The target is the ATP-dependent Clp protease adaptor protein ClpS from Leptospira.

Target sequence: MTEQNQPSIFEETKTHFDSVYSYFVILFNDSIHEFSYVEDCLMKLCFKTKKDAKKIAMEAHTNGKAVCFQGSMEECETVAENMTNANLTVILGL

Starting minibinder sequence: DPKSKLIAYLTPEQFEALKEFFKEKYGEKMKAENNTLTFEGSLEDVIEVFRLIDEQLRKFKEANQ

Folding the sequences together gives this model.
């Protein structure tokens, strides 16, 4: 009659939570923007620390691209739109 | 039945340079509008689309330096 207090509720929630964080936003290097601008965008729009923003910006510069955010589809779409509005090129995927 | 998705958010200049290549190669499976390329398919197809977009963006950058 009642299905309350199942331990599996927490396991189901944890499983759904893990699968929801399966998307990535990838930042592509361009030759237009200064390092400091890209770092500032990563801090403000991708919520990175200053240290991580410098690492990601350097990786994008060296390798042509770098992962800058991971989260739900909705979170990644918001980040990608904000980065695009800052005139940066990004790809959302998975 | 796994599905993967890719959305490329491009500048207007990049979009115009790339859109015909992807529309020709993928047809209706590649949606090209609002400076955005959107593809949904198998993980293998999405990885190939990503590789091609990466390649085309590199060529675009080289041509405009």
């Amino acid at each position: 009659m009642t299905e309350q207090n199942q331990p599996s509720i927490f396991e189901e929630t944890k499983t759904h939570f893990d699968s929801v964080y399966s998307y990535f936003v990838i930042l592509f290097n361009d030759s237009i923007h200064e390092f400091s601008y890209v770092e500032d965008c990563l801090m403000k729009l991708c919520f990175k620390t200053k240290k991580d923003a410098k690492k990601i910006a350097m990786e994008a510069h060296t390798n042509g691209k770098a992962v800058c955010f991971q989260g739900s589809m909705e979170e990644c779409e918001t980040v990608a739109e904000n980065m695009t509005n800052a005139n940066l090129t990004v790809i959302l995927g998975l | 039945d796994p599905k993967s998705k890719l959305i490329a958010y491009l500048t207007p200049e990049q979009f115009e340079a790339l859109k015909e290549f992807f529309k020709e190669k993928y047809g209706e499976k590649m949606k090209a509008e609002n400076n955005t390329l959107t593809f949904e398919g198998s993980l293998e197809d999405v990885i190939e689309v990503f590789r091609l977009i990466d390649e085309q963006l590199r060529k675009f950058k080289e041509a405009n330096q």

The structures and outcomes described here are all computed predictions, and none has been checked by experiment.

## Trial 1: F39Y+K61R

The binder's Phe39, in strand 3, has no lasting contact with ClpS, while its Lys61, in helix 2, only grazes the target loop of Asn29, Asp30 and Ser31. With F39Y+K61R, predicted affinity rises, and this design becomes the current lead.

Tyr39 stays out of the interface, but Arg61 hydrogen-bonds to the backbone of target Asn29 and rests against Asn29 and Asp30. Binder Ile47 and Phe50 also pick up target Phe10. The new hydrogen bond is a plausible source of the gain, though the effects of the two swaps cannot be separated.

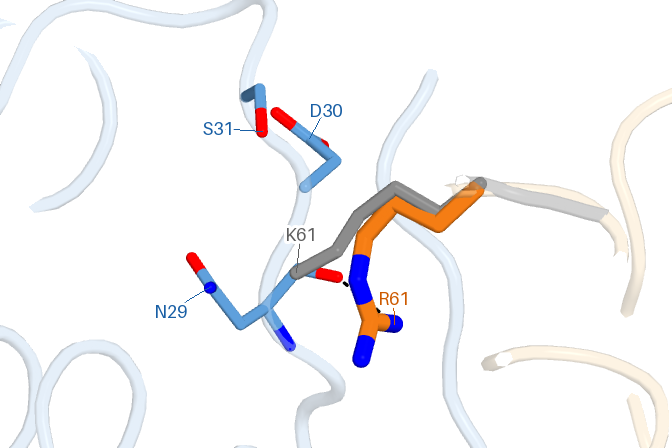
K61R beside target Asn29, Asp30 and Ser31, with the old binder laid onto the new pose, the old side chain gray, the new one orange and target residues blue. Each close-up shows one of several predicted models, with close polar atoms joined by dashes; the text goes by what most predictions agree on, which may be fewer bonds.

## Trial 2: P2Q+F50G

Binder Pro2 sits in a loop with no regular partner, whereas Phe50, in helix 2, lies against target Gln6, Phe10, Ile26, Phe28, Lys65 and Ile91. Together, P2Q+F50G are predicted to weaken binding greatly, and neither is kept.

The variant cannot be placed reliably on ClpS. Glycine at position 50 is the likelier cause, since it strips a large ring from a mostly hydrophobic patch and tends to loosen helices, but Gln2 could contribute.

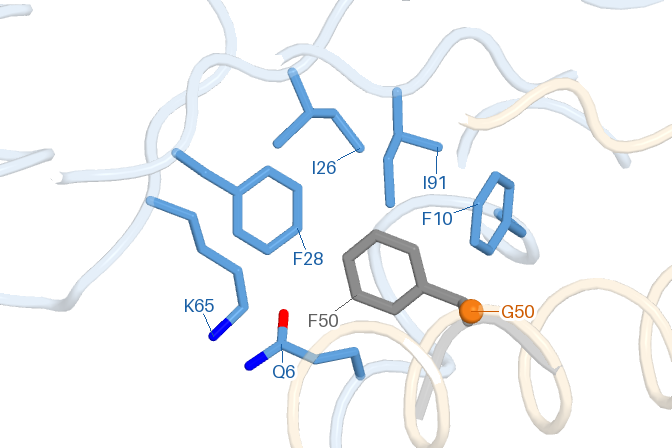
F50G laid onto the earlier pose, among target Gln6, Phe10, Ile26, Phe28, Lys65 and Ile91.

## Trial 3: K5L

In the binder's strand 1, Lys5 leans on target Met73 and shares a backbone hydrogen bond with target Leu94. The modelled interaction gets stronger with K5L, so the swap joins the current lead.

Leu5 keeps both interactions, while binder Ile47 and Phe50 let go of target Phe10. Position 5 gains no new partner, so the benefit may come from better chemistry: leucine offers the nonpolar methionine an uncharged, greasy neighbor.

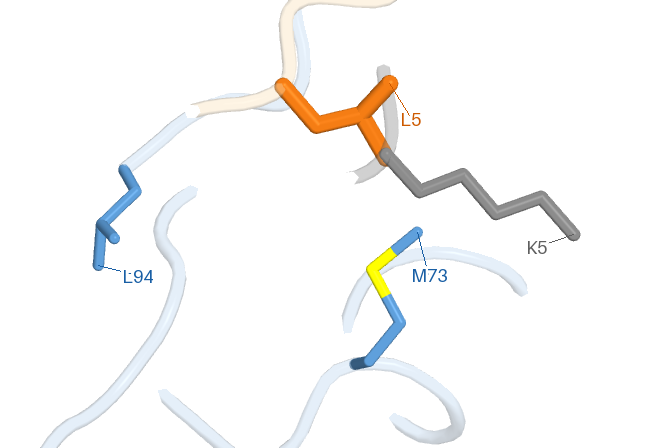
K5L next to target Met73 and Leu94.

## Trial 4: A8M

A8M lengthens a strand 1 side chain of the binder whose methyl group touches target Ile91. Predicted affinity falls sharply, and Ala8 stays.

No dependable arrangement of the complex emerges. Because the flanking binder residues are hydrogen-bonded to the target's backbone, there is probably too little room here for methionine.

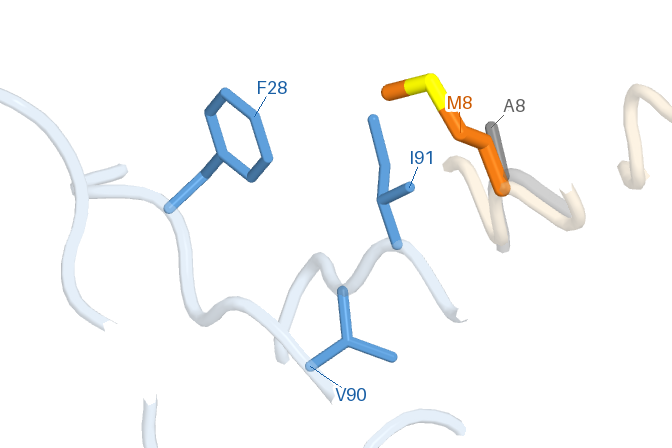
A8M superimposed on the earlier pose, with target Phe28, Val90 and Ile91.

## Trial 5: I7L

Binder Ile7, also in strand 1, pairs backbone to backbone with target Leu92. Exchanging it for its isomer, I7L, is predicted to destabilize the complex severely. The current lead is unchanged.

The binder shifts, and Leu7 makes backbone hydrogen bonds with both Leu92 and Leu94 of the target. Isoleucine branches at its beta carbon, which favors an extended strand, so it may hold the pairing in place better than leucine. An added hydrogen bond does not guarantee a better interface.

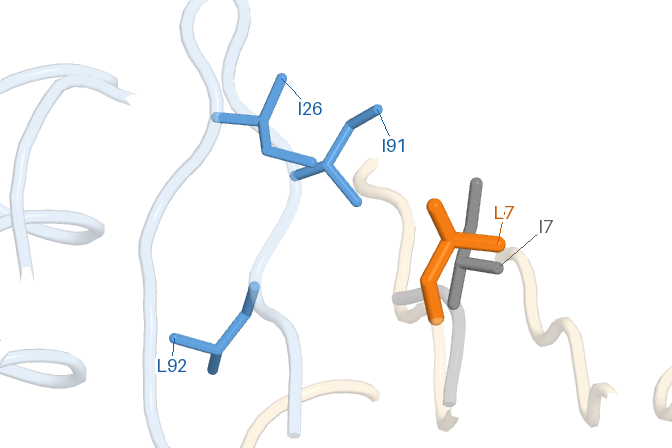
I7L with target Ile26, Ile91 and Leu92, the old binder overlaid on the new pose.

## Trial 6: Y9N

The binder's Tyr9 reaches from strand 1 to target helix residues Ala80 and Thr84 and strand residues Val90 and Leu92, while its backbone bonds to Val90. With Y9N, the modelled interaction gets much weaker, and the swap is dropped.

The binder adopts a different pose, in which the backbone of Asn9 bonds to target Leu94. A small polar side chain presumably cannot cover the surface where the ring anchors the strand.

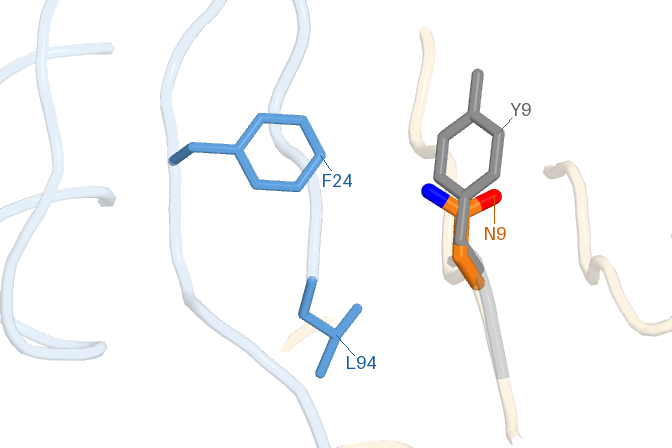
Y9N near target Phe24 and Leu94, the old binder overlaid on the new pose.

## Trial 7: S4M+L5K

Both swaps fall in the binder's strand 1, where Ser4 brushes target Leu94, and Leu5 touches target Met73 and bonds to the Leu94 backbone. Predicted affinity falls steeply with S4M+L5K, so the current lead stands.

Met4 settles against Leu94, and Lys5 still meets Met73 but loses the backbone bond. Undoing K5L probably explains part of the loss. Lysine made that bond in the starting design, however, which suggests that Met4 also disturbs this end of the strand.

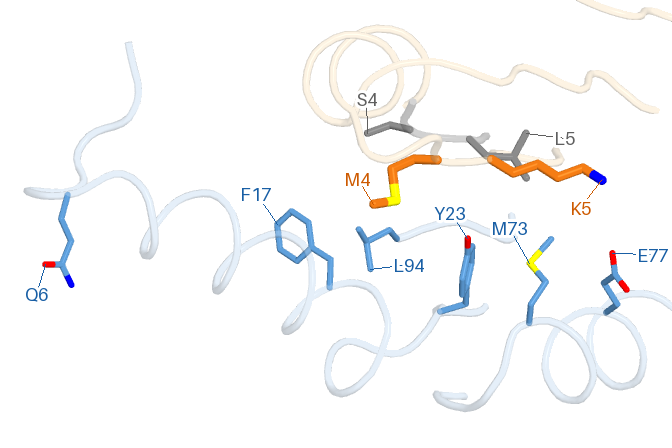
S4M+L5K among target Gln6, Phe17, Tyr23, Met73, Glu77 and Leu94.

## Trial 8: E44Y

Glu44, in the binder's helix 2, has no persistent contact with ClpS. E44Y leaves predicted affinity about the same and is not carried forward.

Tyr44 finds no stable partner either, and an aromatic ring seems to add little without a surface to lie against.

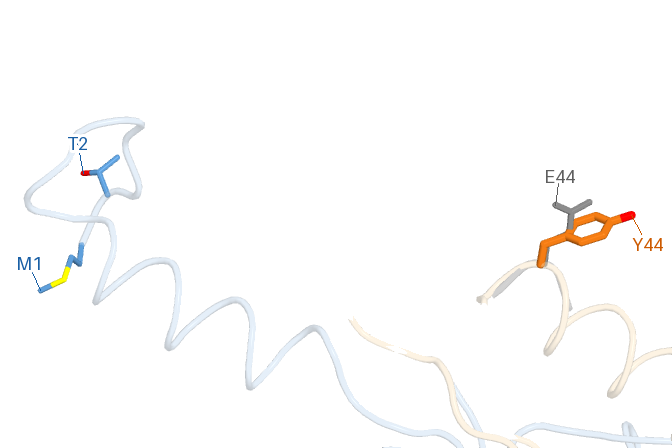
E44Y shown with target Met1 and Thr2.

## Trial 9: Y9V

Y9V puts a beta-branched hydrophobic residue in place of binder Tyr9, which contacts target Ala80, Thr84, Val90 and Leu92. The swap is predicted to weaken binding drastically, and tyrosine is retained.

The binder's placement becomes uncertain. Valine suits strands, so this result, alongside Y9N, suggests that the position depends on the size and reach of tyrosine.

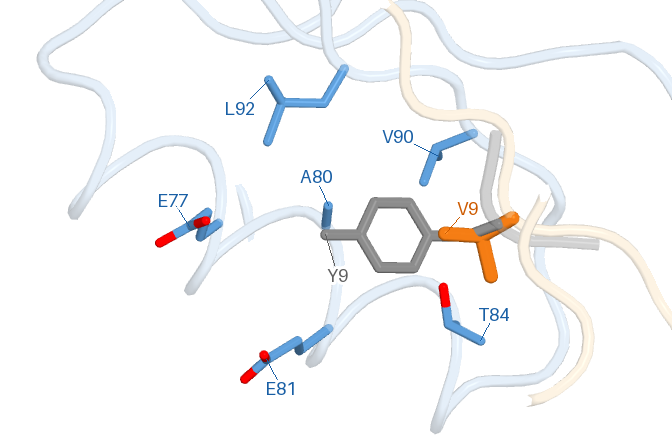
Y9V laid onto the earlier pose, with target Glu77, Ala80, Glu81, Thr84, Val90 and Leu92.

## Trial 10: R61Q

In the current lead, Arg61 of helix 2 bonds to the backbone of target Asn29 and touches Asp30. After R61Q, the modelled interaction is about as strong as before, and Arg61 remains.

Gln61 preserves the hydrogen bond while giving up the Asp30 contact. This hints that donating a hydrogen bond to the loop matters more than carrying a positive charge.

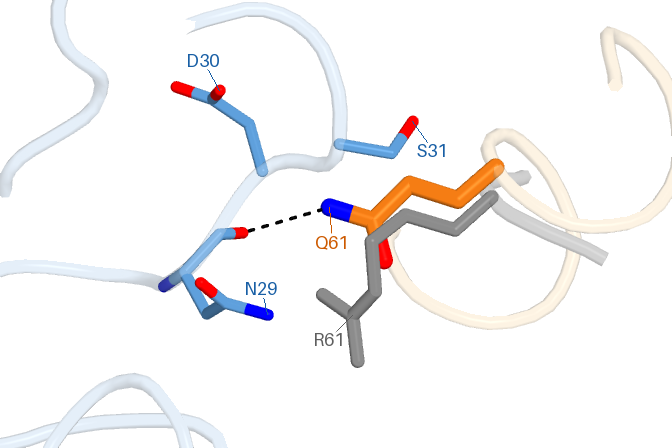
R61Q beside target Asn29, Asp30 and Ser31.

## Trial 11: P2L+F22Q

Neither Pro2, in the binder's opening loop, nor Phe22, in its helix 1, consistently touches the target. P2L+F22Q is predicted to destabilize the complex, and the pair is set aside.

The new residues also stay off ClpS. Elsewhere, binder Ser4 bonds to the backbone of target Leu94, binder Leu43 and Val46 meet target Lys14 and Phe10 respectively, and binder Ile53 loses target Ile91. These changes give no clear explanation. Losing Phe22 might unsettle the binder's own fold, but neither swap is tested alone.

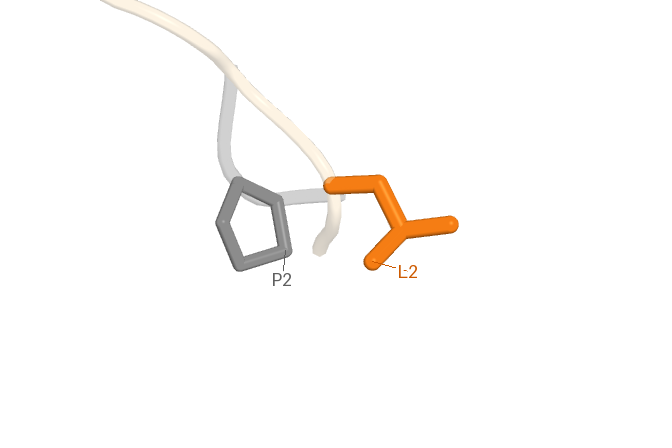
P2L with the old binder overlaid on the new pose and no target residue near enough to draw.

## Trial 12: A8W

A8W puts the largest side chain at binder Ala8, the strand 1 neighbor of target Ile91. The modelled interaction gets far weaker, so alanine stays.

The prediction yields no trustworthy bound position. Flexible methionine and rigid tryptophan fare alike, which points to a shortage of space.

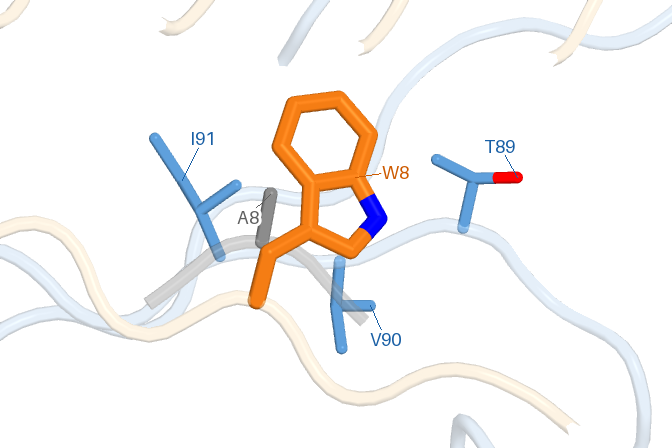
A8W alongside target Thr89, Val90 and Ile91.

## Trial 13: F50P

Binder Phe50 now covers target Ile26, Phe28, Lys65 and Ile91. With F50P, predicted affinity falls a long way, and the swap is discarded.

The complex has no well-defined pose. Proline removes the aromatic surface and can also kink helix 2. Since glycine is poor in helices too, neither trial at this position separates lost packing from a damaged helix.

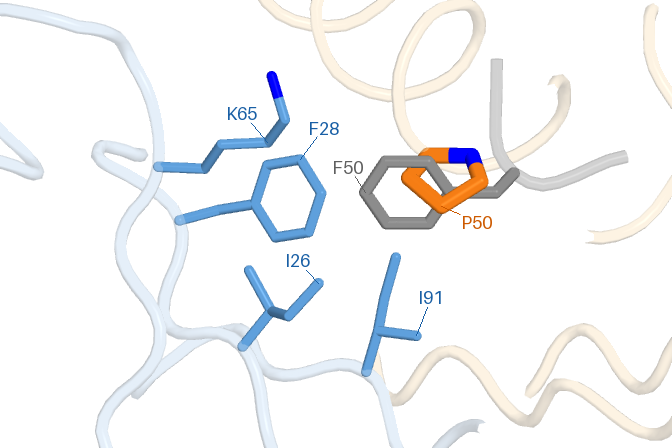
F50P facing target Ile26, Phe28, Lys65 and Ile91.

## Trial 14: R51D

R51D reverses the charge of binder Arg51, a helix 2 residue without a sustained target contact. It is predicted to strengthen binding and becomes part of the current lead.

Asp51 has no such contact either, so the contacts do not explain the gain. A longer-range electrostatic effect is possible, since the same helix faces the positively charged target Lys65.

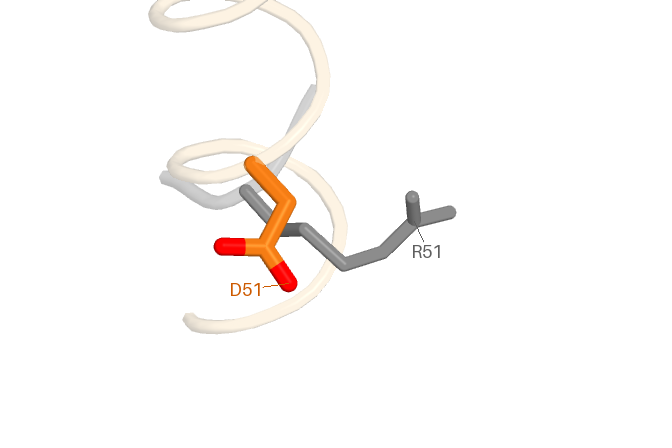
R51D, with no target residue within drawing range.

## Trial 15: D54H

One turn along helix 2, binder Asp54 lies against target Phe28 and Lys65 and forms a salt bridge with the lysine. D54H is predicted to destabilize the complex greatly, and Asp54 is kept.

No convincing pose remains. Histidine is bulkier and mostly neutral, so it probably forfeits the salt bridge and may crowd Phe28 as well.

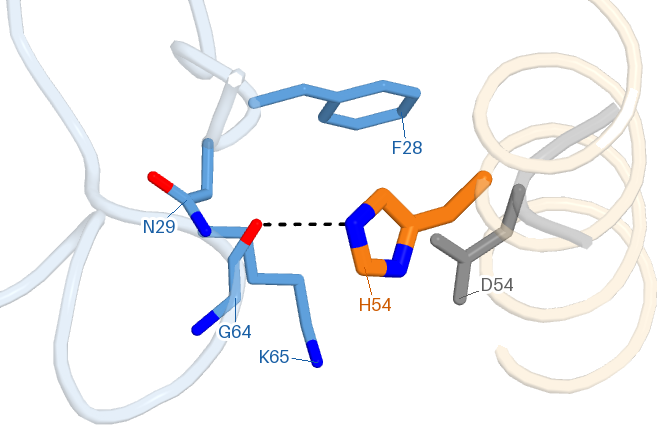
D54H near target Phe28, Asn29, Gly64 and Lys65.

## Trial 16: N64L

At the end of the binder's helix 2, Asn64 makes only glancing contact with target Ser31. Predicted affinity holds roughly level with N64L, which is not adopted.

Leu64 has no regular partner. Binder Leu6 and Val46 gain target Phe10, binder Leu43 gains target Lys14, and binder Leu5 loses target Met73. These changes may offset each other or simply matter little.

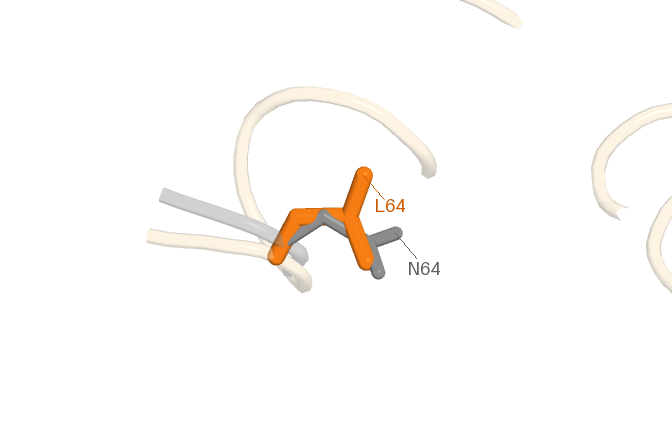
N64L with the old binder laid onto the new pose and no target residue close enough to show.

## Trial 17: T11V+Q14F

Binder Thr11, in a loop, skims target Asn87 and Thr89, while Gln14, in helix 1, both touches and hydrogen-bonds to Thr89. T11V+Q14F makes the modelled interaction much weaker, and both swaps are dropped.

Val11 keeps the same light contacts, but Phe14 does not engage ClpS. Binder Leu5 also loses target Met73, and binder Leu57 loses target Thr89. The missing glutamine hydrogen bond is the likeliest reason, although a role for Val11 cannot be excluded.

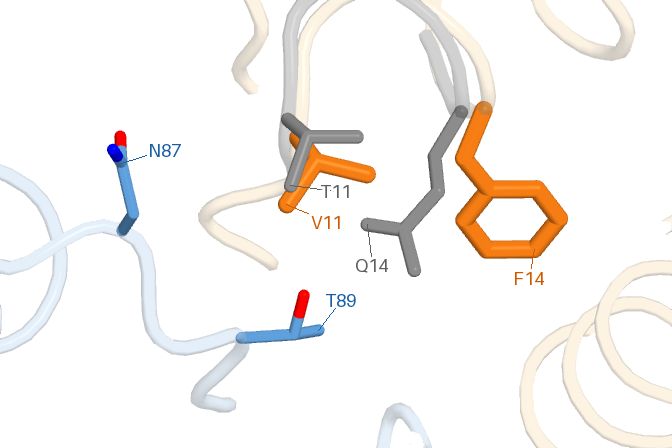
T11V+Q14F by target Asn87 and Thr89, the old binder overlaid on the new pose.

## Trial 18: I7F

I7F introduces an aromatic ring at binder Ile7, whose backbone pairs with target Leu92. Predicted affinity falls heavily, and isoleucine stays.

The variant cannot be positioned with any certainty. Like leucine, phenylalanine is hydrophobic but lacks beta branching, so this strand position appears to depend on shape as well as greasiness.

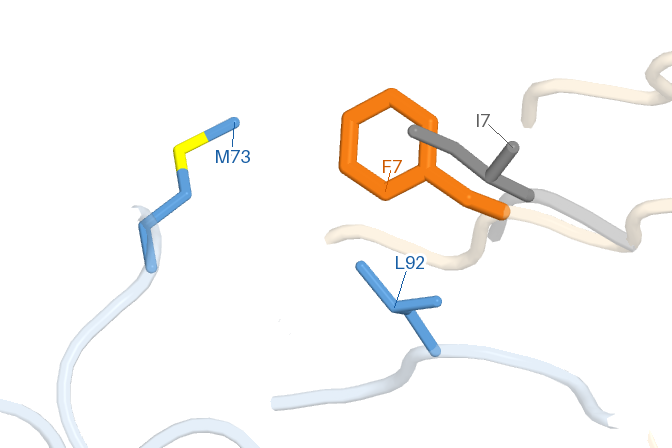
I7F next to target Met73 and Leu92.

## The best design

The best design comes from trial 14 and carries K5L+F39Y+R51D+K61R. Its predicted affinity is far above that of the starting binder, and its interface is modelled with confidence.

Final sequence: DPKSLLIAYLTPEQFEALKEFFKEKYGEKMKAENNTLTYEGSLEDVIEVFDLIDEQLRKFREANQ

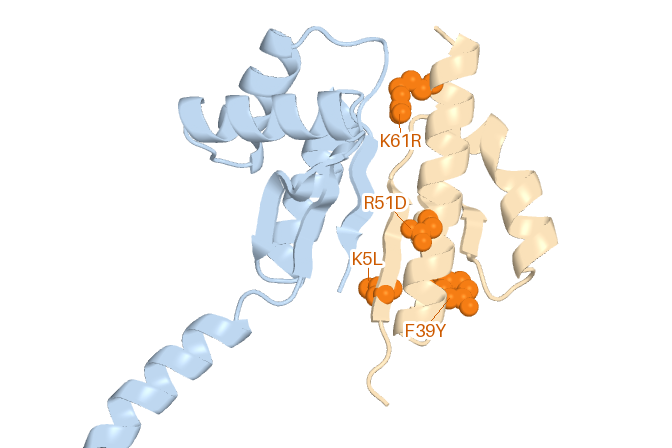
The whole final complex, with ClpS pale blue, the binder pale orange and side chains that differ from the start as orange spheres.

## What ClpS wants from a binder

The predictions favor a binder strand whose positions 5, 7 and 9 pair with the backbone of target Leu94, Leu92 and Val90. Along it, they prefer leucine to lysine at 5 beside target Met73, beta-branched isoleucine at 7, and a large tyrosine ring at 9 reaching target Ala80 and Thr84. Binder Leu6 and a small alanine at 8 meet target Ile91, while a polar glutamine at 14 hydrogen-bonds to target Thr89.

On helix 2, the favored design uses hydrophobic Phe50, Ile53 and Leu57 to cover the target patch around Ile26, Phe28 and Ile91, and acidic Asp54 to pair with target Lys65. Either arginine or glutamine at 61 can bond to the backbone of target Asn29. Aspartate is preferred to arginine at 51, despite making no steady contact.

The predictions argue against bulk at binder position 8, leucine or phenylalanine at 7, small residues at 9, helix breakers at 50, and giving up the polar pairings at 54 and probably 14. Extra hydrophobic surface at the peripheral positions 44 and 64 brings no predicted benefit.